The target is the sulfurtransferase TusE, part of a bacterial sulfur relay used in tRNA modification. The site is a mostly helical surface with a few loop residues, and the binder is a 116-residue nanobody.

Target sequence: MEFNGTEISTDAQGYLTHLQDWSEALAGEIARREGITLSEAHWQVIHFVRAFYLQYNTSPAVRMLVKAMAQAYGEEKGNSRYLFRLFPEGPAKQATKIAGLPKPVKCL

Starting nanobody: QLQLVESGGGLVQAGGSLRLSCTASGSAYLQGWFRQGPGKEREFVAVISLRNGNTYYVDSVKGRFTISRDNAKNTLYLQMNSLKSEDTAVYYCAALGKYYTPEMYWGKGTRVTVSS

A model of the two together, with the target as the first chain:
Amino acid sequence: MEFNGTEISTDAQGYLTHLQDWSEALAGEIARREGITLSEAHWQVIHFVRAFYLQYNTSPAVRMLVKAMAQAYGEEKGNSRYLFRLFPEGPAKQATKIAGLPKPVKCL
Amino acid sequence: QLQLVESGGGLVQAGGSLRLSCTASGSAYLQGWFRQGPGKEREFVAVISLRNGNTYYVDSVKGRFTISRDNAKNTLYLQMNSLKSEDTAVYYCAALGKYYTPEMYWGKGTRVTVSS
């Protein structure tokens, strides 16, 4: 994909192939291509996904996102309905892509 | 249960520095800092993996803030340099516990005020 005059390497589904290319500015462009304008609420999720990946080398499932959001921001933001409103095509999938992280793969 | 106690907040002039500390009463896999500015929601600042020491920062603090940990003291630090008025907030220590679960633990927060 092209961003600010630079070619950014992605796979066929739009996931970054070089994780070091990621920036918050690039996350905004990935989100725009997903039909999403990033709000503060979106960033709360994206930062958690990146932090989780740092520790576990995998992206959190929706259940983990729900629990983390509830613990950090209360049940108003810690539920599936809220997360699907932010990421209509799937909170775990879209948040992972916008966070510039690899598409989840099976171990072994 | 994991308990977190922050300290080191205060009043500082723009361009100045502060070092925040967070002492934990148990083991954690991931520790980090969040902040809440006046009239704003709590936002992520930085995190460190306690397994391998890797770090992640929000872009607005990269190059100015350094997260680190002293494992012997079970203490998390945030060195804040080149402080700006937009860094004014209550800073919270946060952690994921010892087990593979999404449970998060929070401190009570420490106030940082950056004057111009």
């Amino acid at each position: 994909m092209e961003f600010n005059g630079t070619e950014i390497s992605t796979d066929a589904q739009g996931y970054l192939t070089h994780l070091q290319d990621w920036s918050e500015a690039l996350a905004g462009e990935i989100a725009r291509r997903e039909g999403i304008t990033l709000s503060e609420a979106h960033w709360q999720v994206i930062h958690f996904v990146r932090a989780f990946y740092l520790q576990y080398n995998t992206s959190p499932a929706v259940r983990m996102l729900v629990k983390a959001m509830a613990q950090a921001y209360g049940e108003e933001k810690g539920n599936s309905r809220y997360l699907f409103r932010l990421f209509p095509e799937g909170p775990a999938k879209q948040a992972t892509k916008i966070a510039g992280l690899p598409k989840p793969v099976k171990c072994l | 249960q994991l308990q977190l106690v922050e300290s080191g907040g205060g009043l500082v002039q723009a361009g100045g520095s502060l070092r925040l500390s967070c002492t934990a009463s148990g083991s954690a896999y991931l520790q980090g800092w969040f902040r809440q500015g006046p009239g704003k929601e709590r936002e992520f600042v930085a995190v460190i993996s306690l397994r391998n020491g890797n770090t992640y920062y929000v872009d607005s603090v990269k190059g100015r803030f350094t997260i680190s940990r002293d494992n012997a003291k079970n203490t998390l630090y945030l060195q804040m340099n080149s402080l700006k008025s937009e860094d004014t907030a209550v800073y919270y220590c946060a952690a994921l516990g010892k087990y593979y679960t999404p449970e998060m633990y929070w401190g009570k927060g420490t106030r940082v005020t950056v004057s111009s």

Numbering runs sequentially along each chain, with no antibody scheme. Every structure and binding effect here is computed, not measured. Each candidate is built on and compared with the best design so far, called the template.

Problem: The binder's Tyr56 hydrogen-bonds to target His47 and rests against His47 and Arg50. True or false: Tyr56→Asp would outperform the template.

Solution: False; it is predicted to do far worse. No reliable bound arrangement emerges, probably because a short carboxylate cannot replace the ring's broad surface.

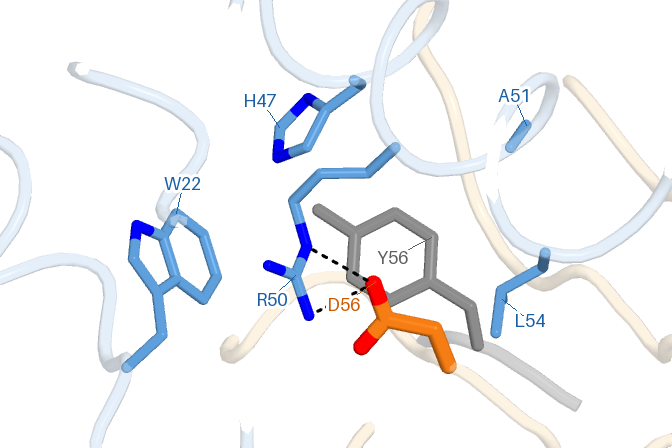
Tyr56→Asp near target His47 and Arg50, with the old side chain gray, the new one orange and target residues blue. Dashes in these pictures mark polar contacts in a single prediction; the text follows the consensus of the predictions, so the two can differ.

Problem: The binder's Ser49 touches target Leu54 and hydrogen-bonds to Gln55, while its Thr55 grazes Leu54. How does binding shift, if at all, with Ser49→Asp + Thr55→Ile?

Solution: Predicted binding shifts sharply downward, leaving no dependable complex. Aspartate may crowd a snug spot, though either mutation could be responsible.

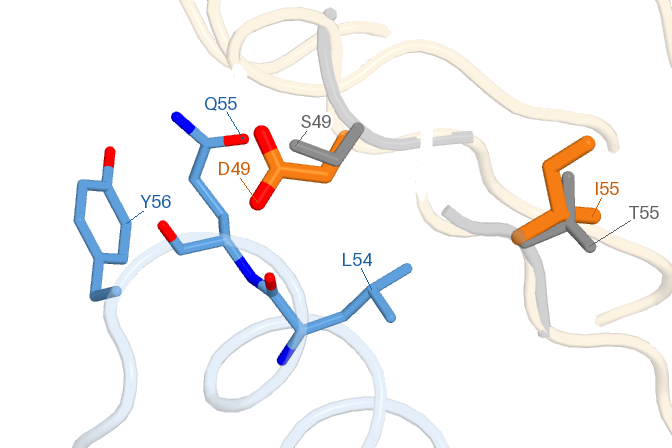
Ser49→Asp + Thr55→Ile laid onto the template's pose, beside target Leu54, Gln55 and Tyr56.

Problem: The binder's Arg51 only brushes target Gln55. Would Arg51→Tyr make the binder better?

Solution: Probably not; it looks far worse, and the nanobody's placement becomes uncertain. The faint original contact does not explain so large a loss.

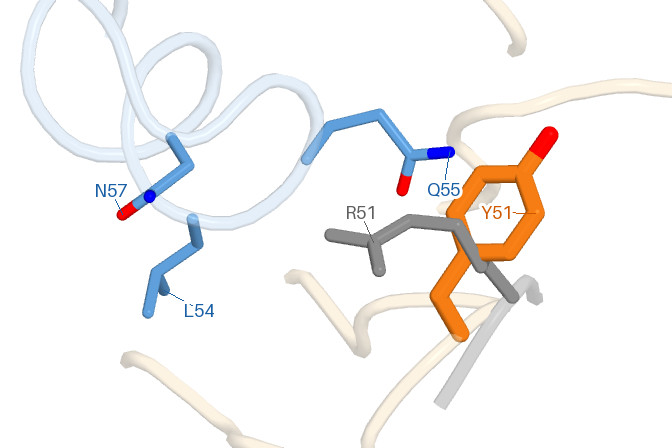
Arg51→Tyr beside target Leu54, Gln55 and Asn57.

Problem: The binder's Ser49 sits against target Leu54 and Gln55. Does the Ser49→Gln candidate hold on as well as before?

Solution: No, it is expected to hold on much less well. No convincing fit appears, suggesting that glutamine is too long here, despite its ability to hydrogen-bond.

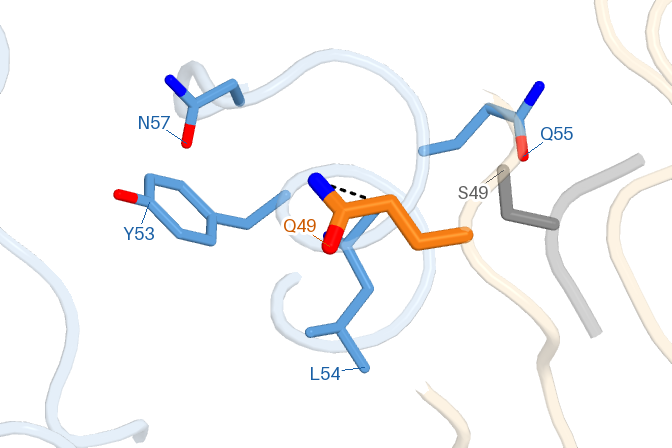
Ser49→Gln near target Tyr53, Leu54 and Gln55.

Problem: The same serine offers target Gln55 a hydroxyl, whereas methionine is nonpolar and flexible. Does Ser49→Met weaken binding?

Solution: Yes, greatly, according to the prediction. The binding mode is again unresolved, and size seems the likeliest shared cause.

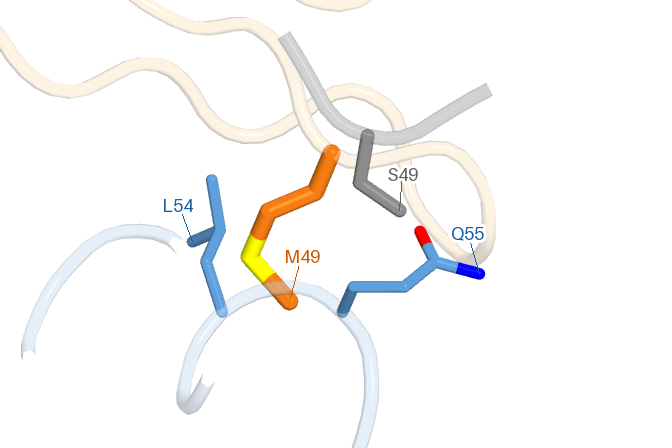
Ser49→Met overlaid on the template's pose, with target Leu54 and Gln55.

Problem: The binder's Tyr56 lies against target His47 and Arg50. True or false: Tyr56→Asn, a neutral polar replacement, would beat the template.

Solution: False; it is predicted to fall far behind, with no trustworthy docked structure. Since asparagine is uncharged, losing the tyrosine probably matters more than aspartate's charge does.

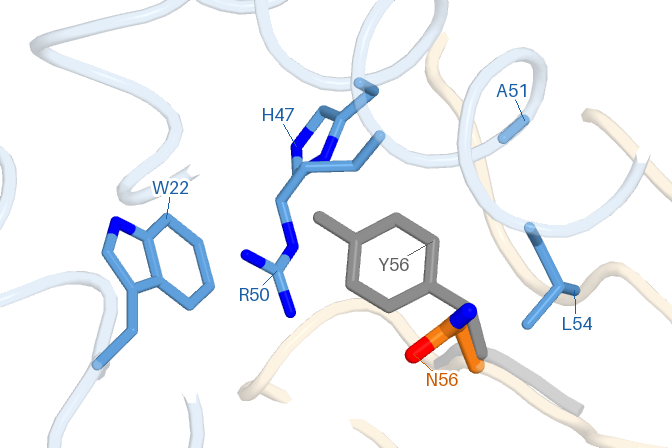
Tyr56→Asn placed on the template's pose, near target Trp22, His47 and Arg50.

Problem: The binder's Tyr56 hydrogen-bonds to target His47, and its Tyr99 skims the target's own Tyr56. Which way, if any, does binding move with Tyr56→Phe + Tyr99→Asn?

Solution: Computed binding moves steeply down, and no clear pose remains. The hydroxyl at binder position 56 may matter alongside the ring, but the second mutation could equally be the cause.

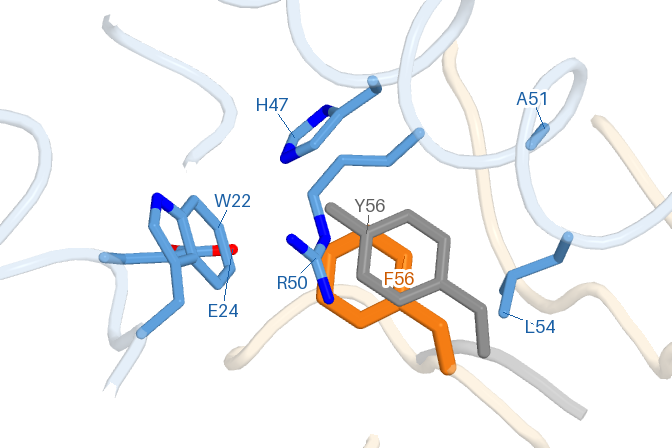
Tyr56→Phe near target Glu24, His47 and Arg50.

Problem: The binder's Pro102 leans on target Met64. Would Pro102→Leu improve the binder?

Solution: Probably, yes; it is predicted to bind better and becomes the template. Leucine reaches target Phe52, Met64 and Lys67, and its backbone hydrogen-bonds to Gln71. Binder Thr101 gains a backbone hydrogen bond to target Lys67, while binder Arg42 loses its own to target Tyr73. Leucine likely covers this greasy patch more fully, and removing proline frees the backbone.

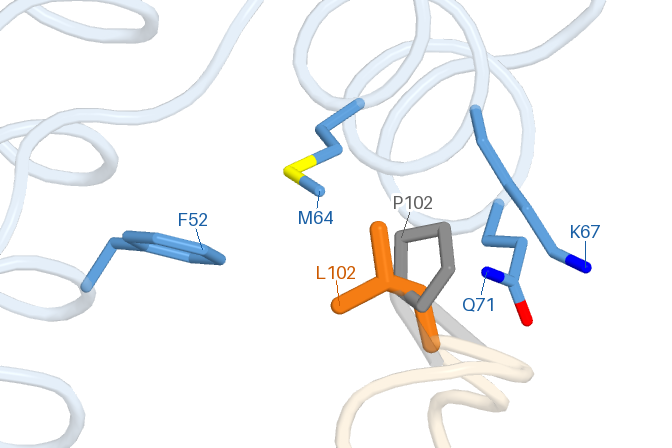
Pro102→Leu among target Phe52, Met64, Lys67 and Gln71.

Problem: The binder's Asn54 touches target Leu54, and its Tyr100 has no lasting target contact. Does Asn54→Leu + Tyr100→Glu still hold the target as well?

Solution: Yes, and the modelled hold is even better, so both mutations carry forward. The new leucine meets target Leu54, while binder Glu100 finds no steady partner. Pairing leucines plausibly improves hydrophobic packing, but neither mutation is tested alone.

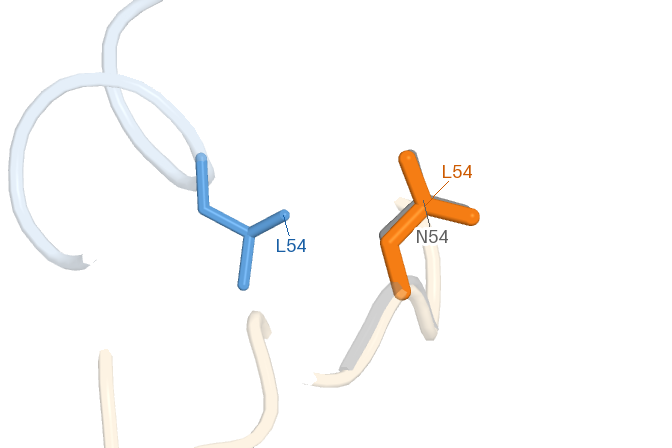
The binder's Asn54→Leu beside the target's Leu54.

Problem: The binder's Tyr29 rests on target Gln55. Does Tyr29→Asp weaken binding?

Solution: No, it strengthens predicted binding and joins the template. Aspartate keeps the Gln55 contact and adds packing and a hydrogen bond with target Tyr56. That tyrosine also gains contact with binder Leu96 but loses a backbone hydrogen bond from binder Gly97. A compact hydrogen-bond acceptor seems to suit this spot.

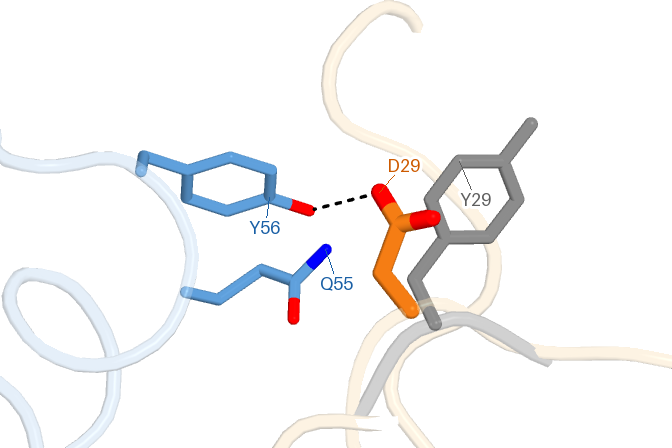
Tyr29→Asp with target Gln55 and Tyr56.

Problem: The binder's Leu30 contacts target Ala51 and Gln55; its Ser49 now touches target Leu54 and Gln55, hydrogen-bonding to the latter. True or false: Leu30→Ile + Ser49→Ala would outperform the template.

Solution: False; the two are predicted to roughly tie, so the template stays. Isoleucine retains only Gln55, alanine keeps serine's packing without the hydrogen bond, and binder Leu102 leaves target Phe52. Unless the mutations offset each other, smallness appears to matter more than the hydroxyl at position 49.

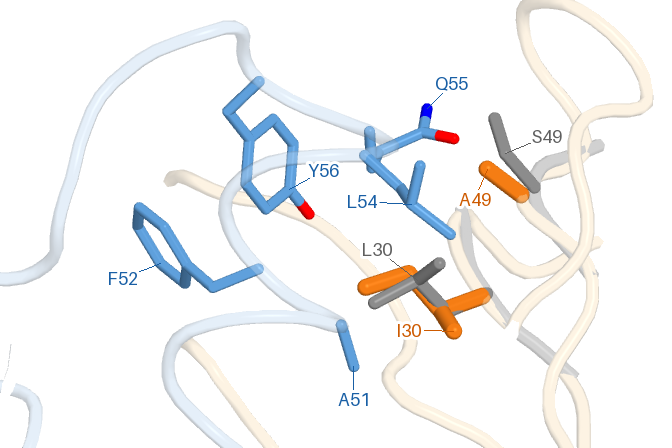
Leu30→Ile + Ser49→Ala near target Ala51, Leu54 and Gln55.

Problem: The binder's Met104 nestles against target Phe48, Ala68 and Gln71, with a backbone hydrogen bond to Gln71. How, if at all, does Met104→Asp shift binding?

Solution: It shifts far downward in the prediction. Aspartate makes no stable target contact, the nanobody moves, and binder Asp29 loses target Gln55 and Tyr56. Burying a charge in this largely nonpolar patch is probably too costly.

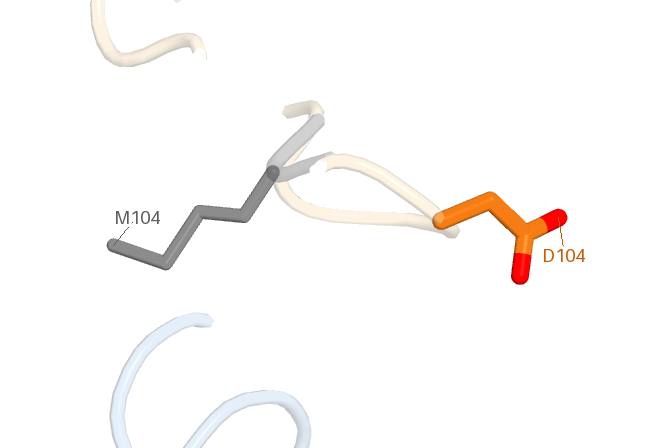
Met104→Asp with the old binder laid onto the new pose, and no target residue near enough to draw.

Problem: The binder's Leu30 meets target Ala51 and Gln55, while its Tyr56 now spans target Trp22, His47 and Arg50. Would Leu30→Tyr + Tyr56→Gln make a better binder?

Solution: Probably not; predicted binding looks much worse. The new tyrosine keeps only Gln55, and the glutamine only Arg50. Binder Val58 and Leu102 also lose target His47 and Phe52, respectively. Both sites seem to fit less closely, so the blame cannot be divided.

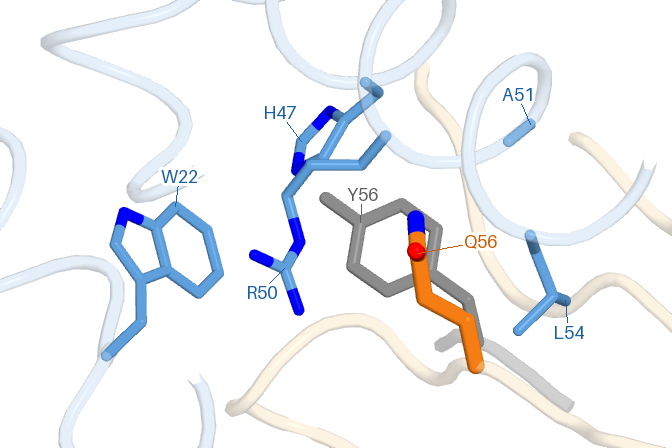
Tyr56→Gln beside target Trp22, His47 and Arg50.

Problem: The binder's Leu50 scarcely reaches target Gln55, and its Leu96 presses on target Tyr56. Does Leu50→Gln + Leu96→Thr hold on as well as the template?

Solution: No, its computed hold is weaker. Gln50 makes a backbone hydrogen bond to target Gln55, but Thr96 has no steady target contact, and binder Met104 trades target Ala68 for Ala72. The lost packing may outweigh the new bond, though the mutations are not separated.

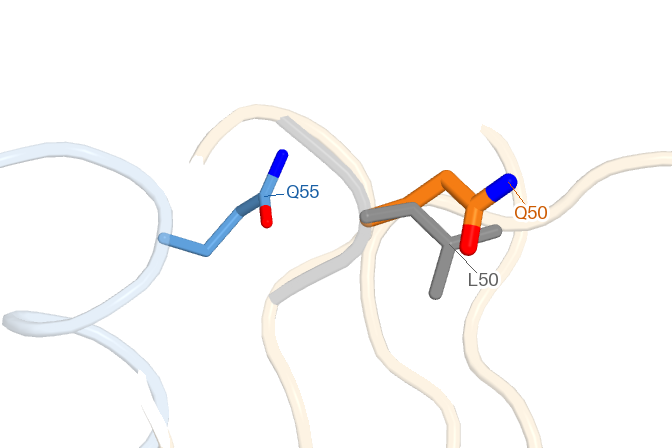
Leu50→Gln next to target Gln55.

Problem: In the current template, binder Tyr56 touches target Trp22, His47 and Arg50 and still hydrogen-bonds to His47. Does Tyr56→Asn weaken binding in this setting?

Solution: Yes, the predicted loss is large. Asparagine touches only target Leu54, while binder Val58 loses target His47 and binder Leu96 loses target Tyr56. The gains elsewhere apparently cannot make up for the binder's missing tyrosine.

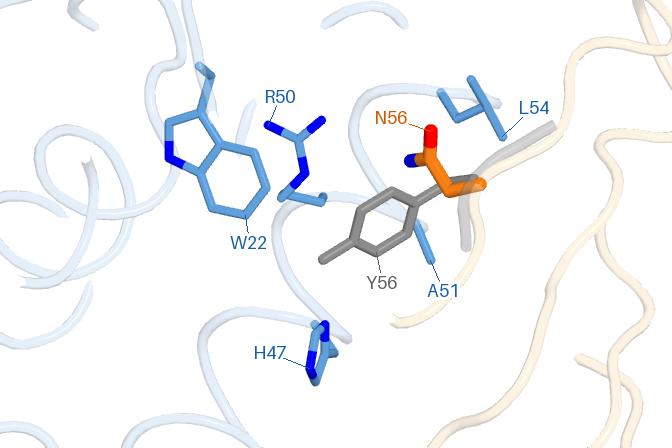
Tyr56→Asn with target Trp22, His47, Arg50 and Leu54.

Problem: The binder's Asp29 contacts target Gln55 and hydrogen-bonds to target Tyr56; its Leu30 sits on target Ala51 and Gln55. True or false: Asp29→Asn + Leu30→Trp would bind better than the template.

Solution: False; it is expected to bind far worse. Both new residues touch only Gln55, with Asn29 adding a backbone hydrogen bond there. Binder Arg51 and Leu102 lose their packing on target Gln55 and Phe52, and binder Tyr99 loses its backbone hydrogen bond to target Tyr56. Tryptophan's bulk may pry the surfaces apart, though removing aspartate could also contribute.

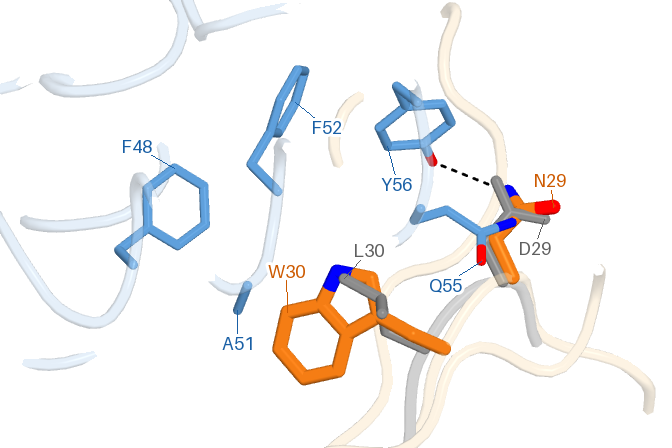
Asp29→Asn + Leu30→Trp near target Ala51, Phe52, Gln55 and Tyr56.

The best design overall carries Tyr29→Asp + Asn54→Leu + Tyr100→Glu + Pro102→Leu. It is predicted to bind far better than the start, with a confidently modelled interface.

Final sequence: QLQLVESGGGLVQAGGSLRLSCTASGSADLQGWFRQGPGKEREFVAVISLRNGLTYYVDSVKGRFTISRDNAKNTLYLQMNSLKSEDTAVYYCAALGKYETLEMYWGKGTRVTVSS

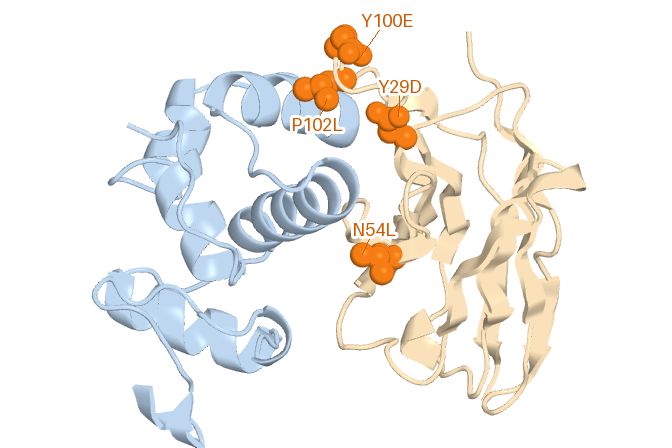
The final complex, with the target pale blue, the binder pale orange and side chains that differ from the start as orange spheres.

So what does TusE want from a binder? The predictions favor tyrosine at binder position 56, against target Trp22, His47 and Arg50. They also favor nonpolar side chains at 102 and 104: leucine on target Phe52 and Met64, and methionine on target Phe48, Ala68 and Gln71.

Around target Leu54, Gln55 and Tyr56, they favor a binder with aspartate at 29, a small residue at 49 and arginine kept at 51. Paired mutations give less direct support for leucine or isoleucine at 30 and leucines at 54 and 96.

The changes to avoid, by these predictions, are enlarging position 49, swapping the binder's Tyr56 for a smaller polar residue, putting aspartate at 104 and, less certainly, placing a large aromatic ring at 30.